Designing a nanobody against GrpE

The target is the bacterial nucleotide exchange factor GrpE: METPEKSELDLANERAEEFENKYLRAHAEMQNIQRRANEERQTIQRYRSQDLAKKILPSLDNLERALQVEGLTEDVKKGLEMVQESLIQALKEEGVEEVATDVFDP

The starting nanobody, numbered sequentially along its chain: QVQLVESGGGSVQAGGSLRLSCVASGDISILNARGWFRQAPGKEREGVAALNTRDGTTYYADSVKGRFTVSLDNAKNTVYLQMNSLKPEDTALYYCAAFFLVLPGGRREVLLPYWGQGTQVTVSA

In silico complex, binder last:
């Protein structure tokens, strides 16, 4: 049976082109991944601090009302206060603007 | 967007009175407080008075208790500060604010403040 008459040089060149194309494809895919990650990061940042803080405010209101209920045990009251303080601190760490002044203390 | 506009500032002699007004526009419905802060030259901004818009509870700095009264007209979305028996140490730039007041451990802290541009109050001896 007759065999193909391609030279060893032709086969080497074809293999080199295959690897070059794989490299370019991988490089393009890496750039696409980077682009998508940047777009996702921008979207997350747009929704973050102000929108999240606004969604949490009703829960902070409910927690404050719960703390005003008469007859809470000291342990329950302390536990609710710790939740309240943790939540406020988390909002501050996420960049929610704060005015750290306690001028209305009774 | 949220806008707060103060009015009513000016000059007055000690013992006099002024009434500040602050009209809010925009969506502040998620905030639970309106109030007044002031800043004298070279000093830190300090709270003066606040009103909880849910239950009407009012708060005052010790230095103004009995002399200042904060009130709210919901229909006009306007908060007022009635200042009586004014003293030279009340001289400052007065800002109205809308904010979320929280009470961790009984302390008073302010979150998400929106500020007006300020109105000058000057009290001469």
């Amino acid at each position: 049976m007759e065999t193909p008459e391609k030279s060893e040089l032709d086969l080497a060149n074809e293999r080199a082109e295959e690897f070059e194309n794989k490299y370019l494809r991988a490089h393009a895919e890496m750039q696409n991944i980077q682009r998508r990650a940047n777009e996702e990061r921008q979207t997350i940042q747009r929704y973050r601090s102000q929108d999240l803080a606004k969604k949490i405010l009703p829960s902070l209101d409910n927690l404050e009302r719960a703390l005003q209920v008469e007859g809470l045990t000291e342990d329950v009251k302390k536990g609710l206060e710790m939740v309240q303080e943790s939540l406020i601190q988390a909002l501050k760490e996420e960049g929610v603007e704060e005015v750290a002044t306690d001028v209305f203390d009774p | 967007q949220v806008q707060l506009v103060e009015s009513g500032g000016g000059s007055v002699q000690a013992g006099g009175s002024l009434r500040l007004s602050c009209v809010a526009s925009g969506d502040i419905s998620i905030l639970n407080a309106r109030g007044w802060f002031r800043q004298a030259p070279g000093k830190e901004r300090e709270g003066v008075a606040a009103l909880n818009t849910r239950d009407g509870t009012t708060y005052y700095a010790d230095s103004v208790k009995g002399r200042f009264t904060v009130s709210l007209d919901n229909a006009k979305n306007t908060v007022y500060l009635q200042m009586n028996s004014l003293k030279p140490e009340d001289t400052a730039l007065y800002y109205c604010a809308a904010f979320f007041l929280v009470l961790p451990g009984g302390r008073r802290e302010v979150l998400l403040p929106y500020w007006g541009q300020g109105t000058q109050v000057t009290v001469s001896a």

All structures and outcomes here are computational predictions, and none comes from an experiment.

Trial 1: What does E to R at position 109, in CDR3, do to the starting design?

Prediction: It ranks better and becomes the reference, the best design so far. E109 pairs with the target's K92, whereas R109 forms salt bridges with the target's E85 and E98 and packs against I88. This acidic setting probably outweighs both the like charge of K92 nearby and the loss of binder R107's bridge to E85.

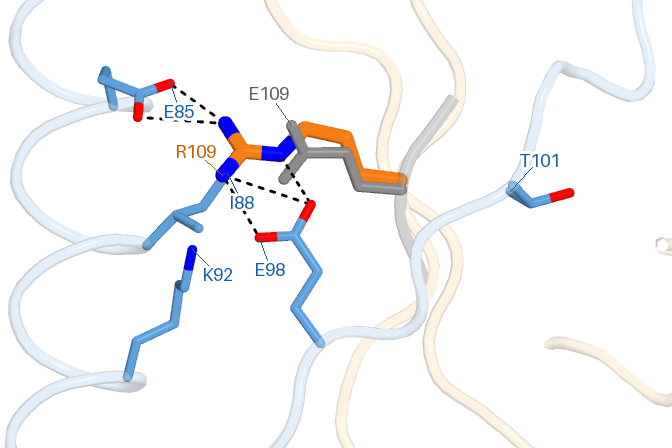
E to R at position 109, with the old side chain gray, the new one orange and target residues E85, I88, K92 and E98 blue. These views use one predicted model apiece and draw its polar contacts as dashes; the description keeps to bonds found in a majority of the models.

Trial 2: How does I to N at position 30, in CDR1, fare?

Prediction: It ranks about level, so the reference stays. Like isoleucine, N30 lies against the target's K54 and L57, and it adds contact with P58 and a hydrogen bond to the K54 backbone. Binder N32 and Y114 lose hydrogen bonds, which may cancel the gain.

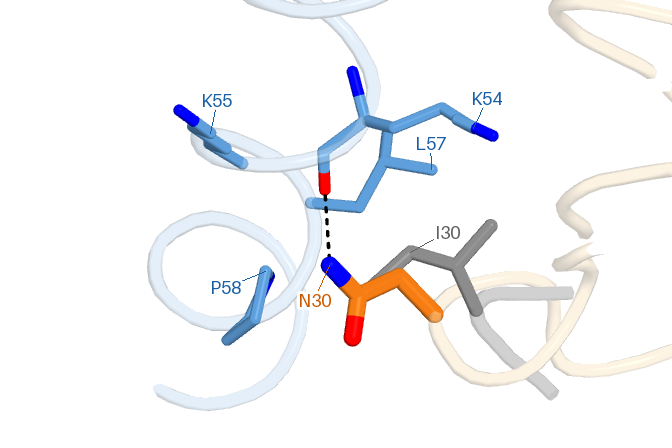
I to N at position 30, with target K54, L57 and P58.

Trial 3: What follows from Y to N at position 114, in CDR3?

Prediction: The ranking hardly moves, and the mutation is not kept. Y114 hydrogen bonds to the target's K54, while the shorter asparagine makes no lasting contact. That bond appears to contribute little.

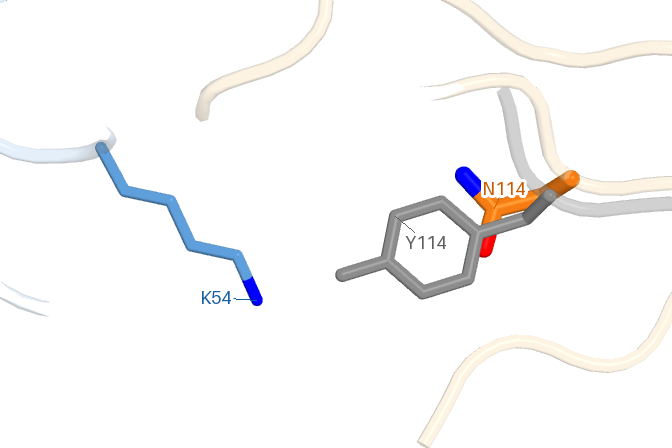
Y to N at position 114, with target K54.

Trial 4: What about G to R at position 105, in CDR3?

Prediction: This design outperforms the reference in silico and replaces it. Glycine only grazes the target's E81, but arginine packs against it. A long, positive side chain plausibly suits this acidic stretch of helix, although no salt bridge appears at this stage.

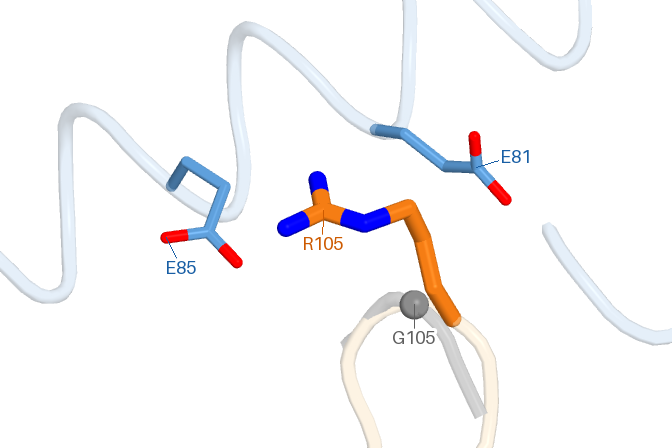
G to R at position 105, with target E81 and E85.

Trial 5: How does L to F at position 112, in CDR3, compare?

Prediction: It ranks worse and is set aside. The ring keeps leucine's contacts with the target's K54 and V96 and the backbone bond to E97, and also reaches Q50, A53 and L57. Elsewhere, binder R108 trades its salt bridge with target D105 for a backbone hydrogen bond. The contacts do not clearly explain the decline.

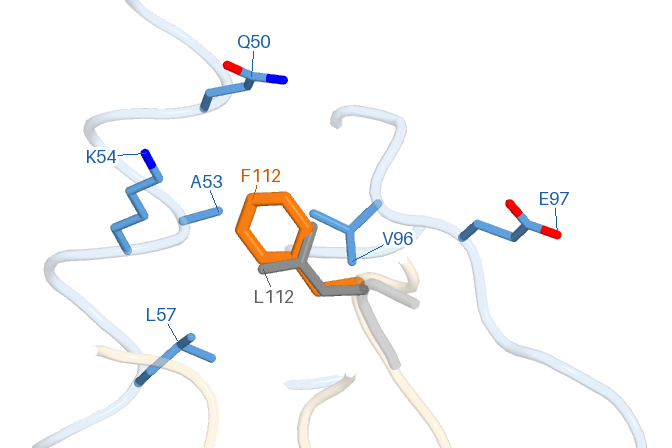
L to F at position 112, with target Q50, A53, K54, L57, V96 and E97.

Trial 6: What happens with F to A at position 100, in CDR3?

Prediction: The design underperforms in silico, so F100 stays. Phenylalanine covers the target's L57, L60 and D61, while alanine reaches only L57. The small side chain probably leaves a hydrophobic patch on this helix poorly filled.

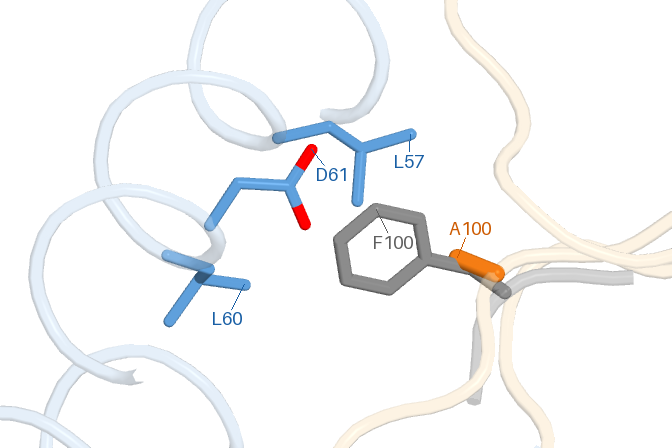
F to A at position 100, with target L57, L60 and D61.

Trial 7: What comes of combining N to I at position 32, R to K at position 105 and R to Q at position 108?

Prediction: The combination ranks far worse and is discarded. In the reference, CDR1's N32 hydrogen bonds to target D61, while in CDR3, R105 rests on target E81 and R108 engages target D105 and the F104 backbone. Isoleucine cannot make the side-chain bond, and glutamine lacks arginine's charge. However, the mutant cannot be placed reliably on the target, and no single mutation can be blamed.

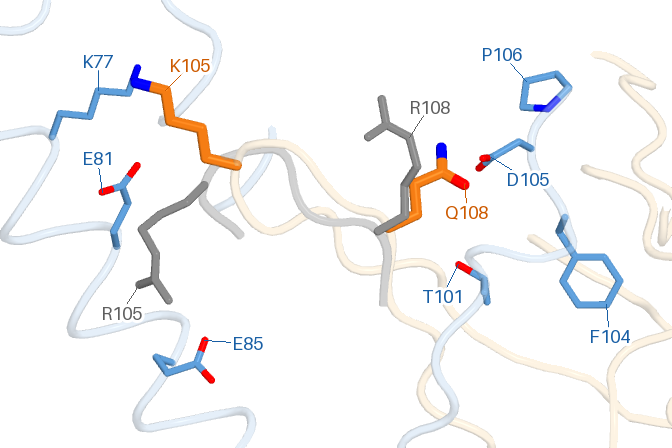
R to Q at position 108 and R to K at position 105, with target E81, E85, F104 and D105.

Trial 8: What if I to G at position 30, L to G at position 103 and R to G at position 105 come together?

Prediction: They rank worse, leaving the reference unchanged. G30 gives up most of isoleucine's packing on target K54 and L57, and G105 loses target E81. G103 makes a backbone hydrogen bond to target E64, which leucine only brushed. Lost packing and more flexible loops are plausible causes, but the individual effects cannot be separated.

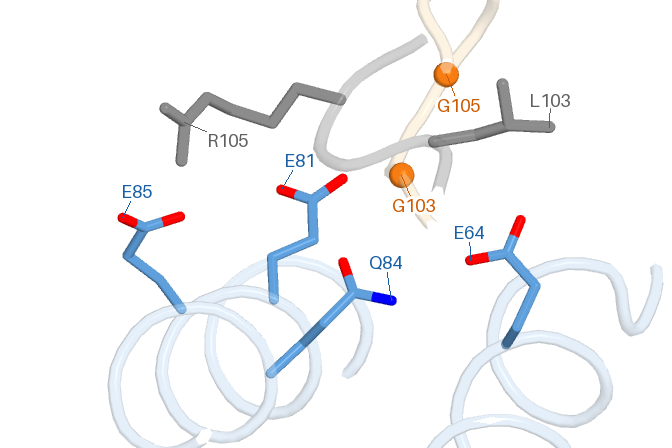
L to G at position 103 and R to G at position 105, with target E64, E81, Q84 and E85.

Trial 9: What is the effect of Y to L at position 59, in CDR2?

Prediction: The design ranks much the same, and tyrosine is retained. Y59 packs against the target's F104, which leucine scarcely reaches, while binder V110 gains contact with target T101. The aromatic contact seems dispensable in this setting.

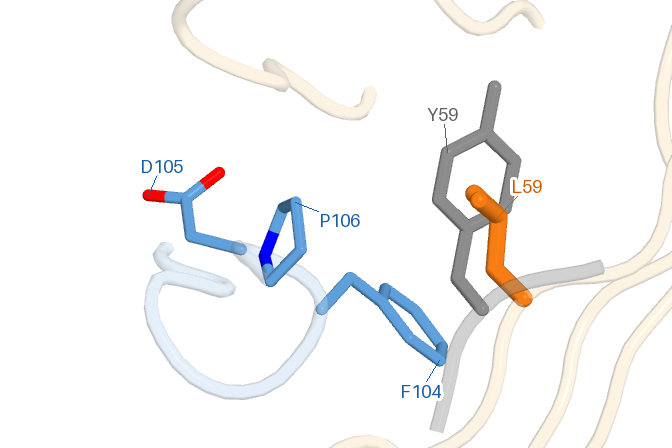
Y to L at position 59, with target F104, D105 and P106.

Trial 10: How does F to R at position 100 fare?

Prediction: It underperforms in silico by a wide margin and is dropped. No dependable model of the complex emerges, so the new contacts are unknown. Arginine could in principle pair with the target's D61, but it probably makes a poor substitute for a nonpolar ring against L57 and L60.

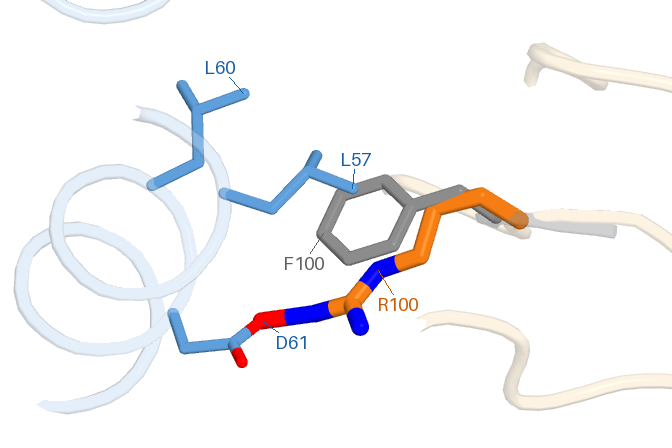
F to R at position 100, with target L57, L60 and D61.

Trial 11: What does P to V at position 104, in CDR3, bring?

Prediction: It ranks better and becomes the reference. Proline packs on the target's I88, whereas valine sits against Q84 and E85, and the backbone of binder L103 gains a hydrogen bond to Q84. Removing proline's constraint may let the loop settle more comfortably along this helix.

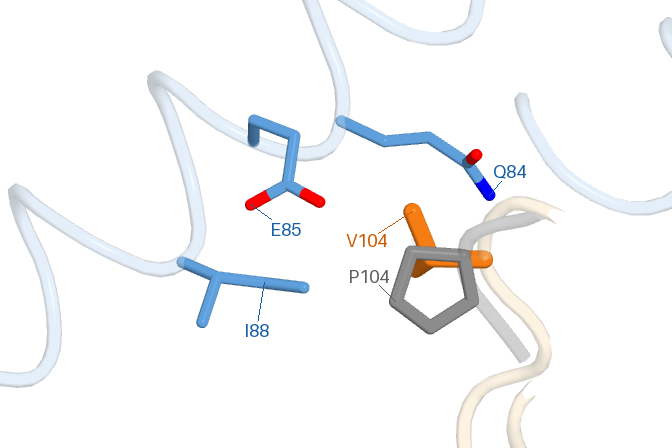
P to V at position 104, with target Q84, E85 and I88.

Trial 12: What about F to Y at position 100, V to Y at position 104 and G to S at position 106, all in CDR3?

Prediction: Together they rank far worse, and none is kept. Y100 still packs on target L57 and L60 and hydrogen bonds to D61. Y104 adds packing on target I88 and a hydrogen bond to E85, while S106, like glycine, only skims the target. Meanwhile, binder R105 loses target E81 and binder R109 loses its bridge to E85. The new bonds may not repay these losses, though no mutation is isolated.

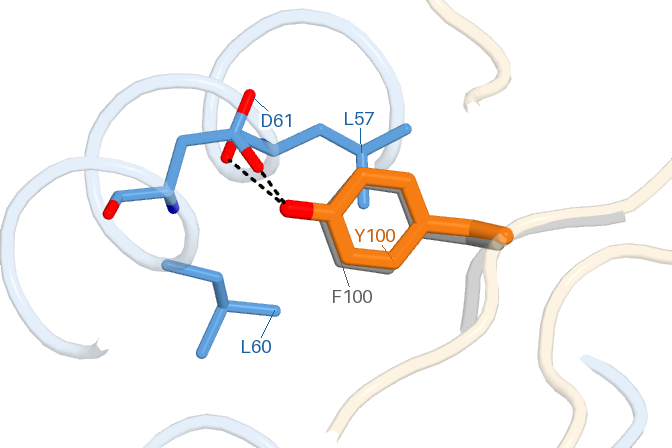
F to Y at position 100, with target L57, L60 and D61.

Trial 13: What results from I to N at position 30, V to A at position 110 and L to F at position 112?

Prediction: The trio outperforms the reference in silico, and all three mutations carry forward. N30 adds a hydrogen bond to the target's K54 backbone. A110 keeps valine's backbone pairing and packing with target V99 but gives up target F104, which binder F99 now contacts. F112 again extends to target Q50, A53 and L57.

On earlier references, N30 alone was neutral and F112 alone ranked worse. The smaller A110 may give the loop room to adjust, but it is never tested alone and V104 is also now present, so the credit belongs to the combination.

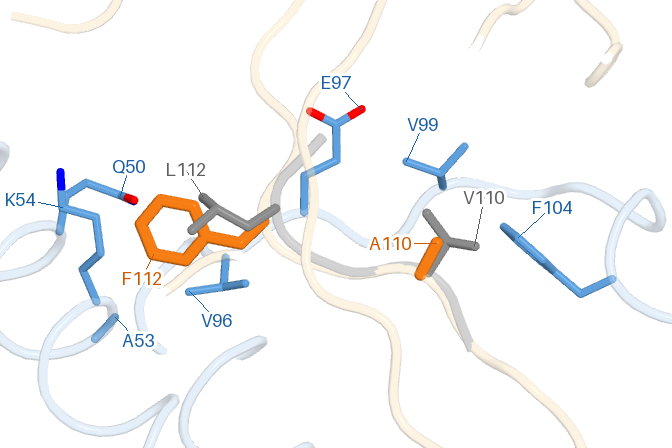
L to F at position 112 and V to A at position 110, with target Q50, A53, K54, V96, V99 and F104.

Trial 14: How does F to A at position 100 fare on this reference?

Prediction: It ranks far worse and is rejected. Alanine again keeps only target L57, losing L60 and D61, and binder V102 also comes away from target I88. This suggests that the ring helps to seat the neighboring part of CDR3.

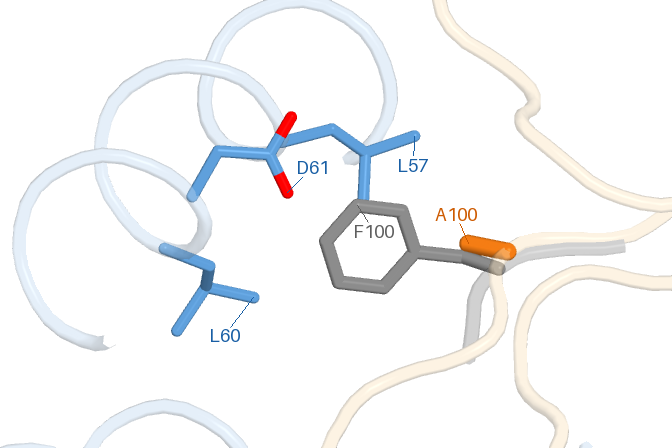
F to A at position 100, with target L57, L60 and D61.

Trial 15: What follows from L to R at position 31, Y to L at position 59 and L to I at position 103?

Prediction: The set underperforms sharply in silico, so the reference stands. In CDR1, position 31 shifts from brushing target L57 to brushing K54, and binder D27 and N30 lose their hydrogen bonds to K54. L59 still packs on target F104. I103 keeps the backbone bond to target Q84 but loses leucine's hold on E64. A positive charge beside K54 and a branched side chain at 103 could each contribute, but neither is tested separately.

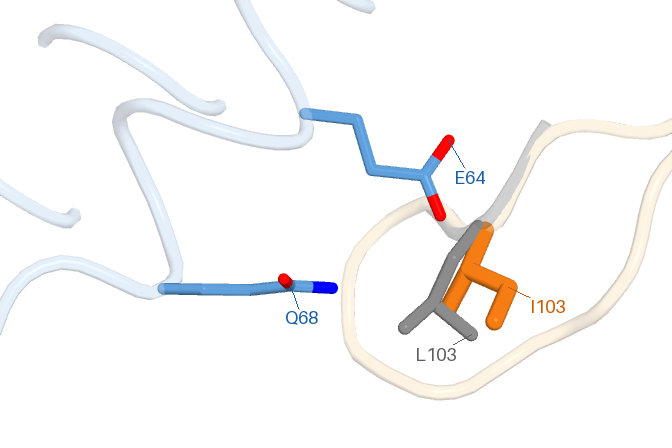
L to I at position 103, with target E64 and Q68.

Trial 16: What does F to H at position 100 do?

Prediction: It ranks worse and is not adopted. Histidine keeps target L57 and hydrogen bonds to D61, but loses L60. Binder R54 also loses its salt bridge with D61, and binder V102 its packing on target I88. A smaller, more polar ring seems to fit this patch less well.

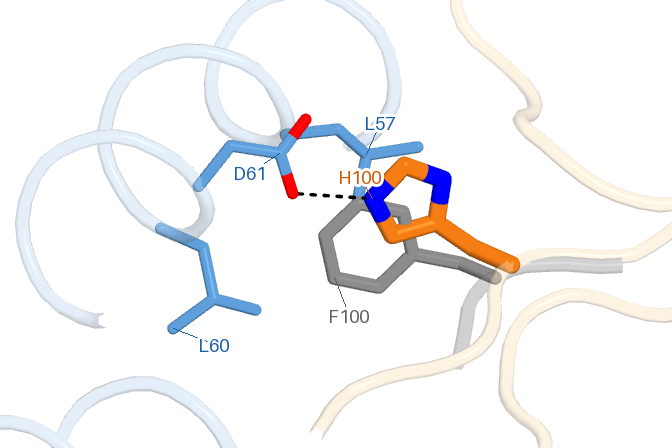
F to H at position 100, with target L57, L60 and D61.

The best design overall comes from trial 13. It ranks far better than the start, has a confidently predicted interface, and carries N30, V104, R105, R109, A110 and F112.

Its sequence is: QVQLVESGGGSVQAGGSLRLSCVASGDISNLNARGWFRQAPGKEREGVAALNTRDGTTYYADSVKGRFTVSLDNAKNTVYLQMNSLKPEDTALYYCAAFFLVLVRGRRRALFPYWGQGTQVTVSA

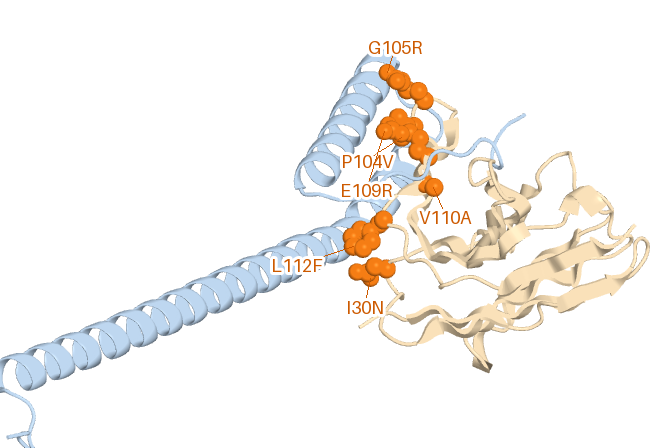
The whole final complex, with the target pale blue, the binder pale orange and the side chains that differ from the start as orange spheres.

What does this target want from a binder?

The predictions favor an interface carried mainly by CDR3, with phenylalanine at binder position 100 against target L57, L60 and D61. They favor arginine at 105 and 109, which in the final model form salt bridges with target E85 and E98 respectively, and valine over proline at 104, beside target Q84 and E85.

Binder positions 110 and 112 pair their backbones with target V99 and E97. Small A110 and aromatic F112 are favored as a set with N30, which bonds to the target's K54 backbone. Binder Y59 and Y114 each tolerated a lone substitution.

The predictions argue against small, charged or more polar replacements at 100, and against the tested combinations that strip away side chains or disturb the arginine contacts. Extra contacts alone are an unreliable guide, so each mutation is best judged in the design that will carry it.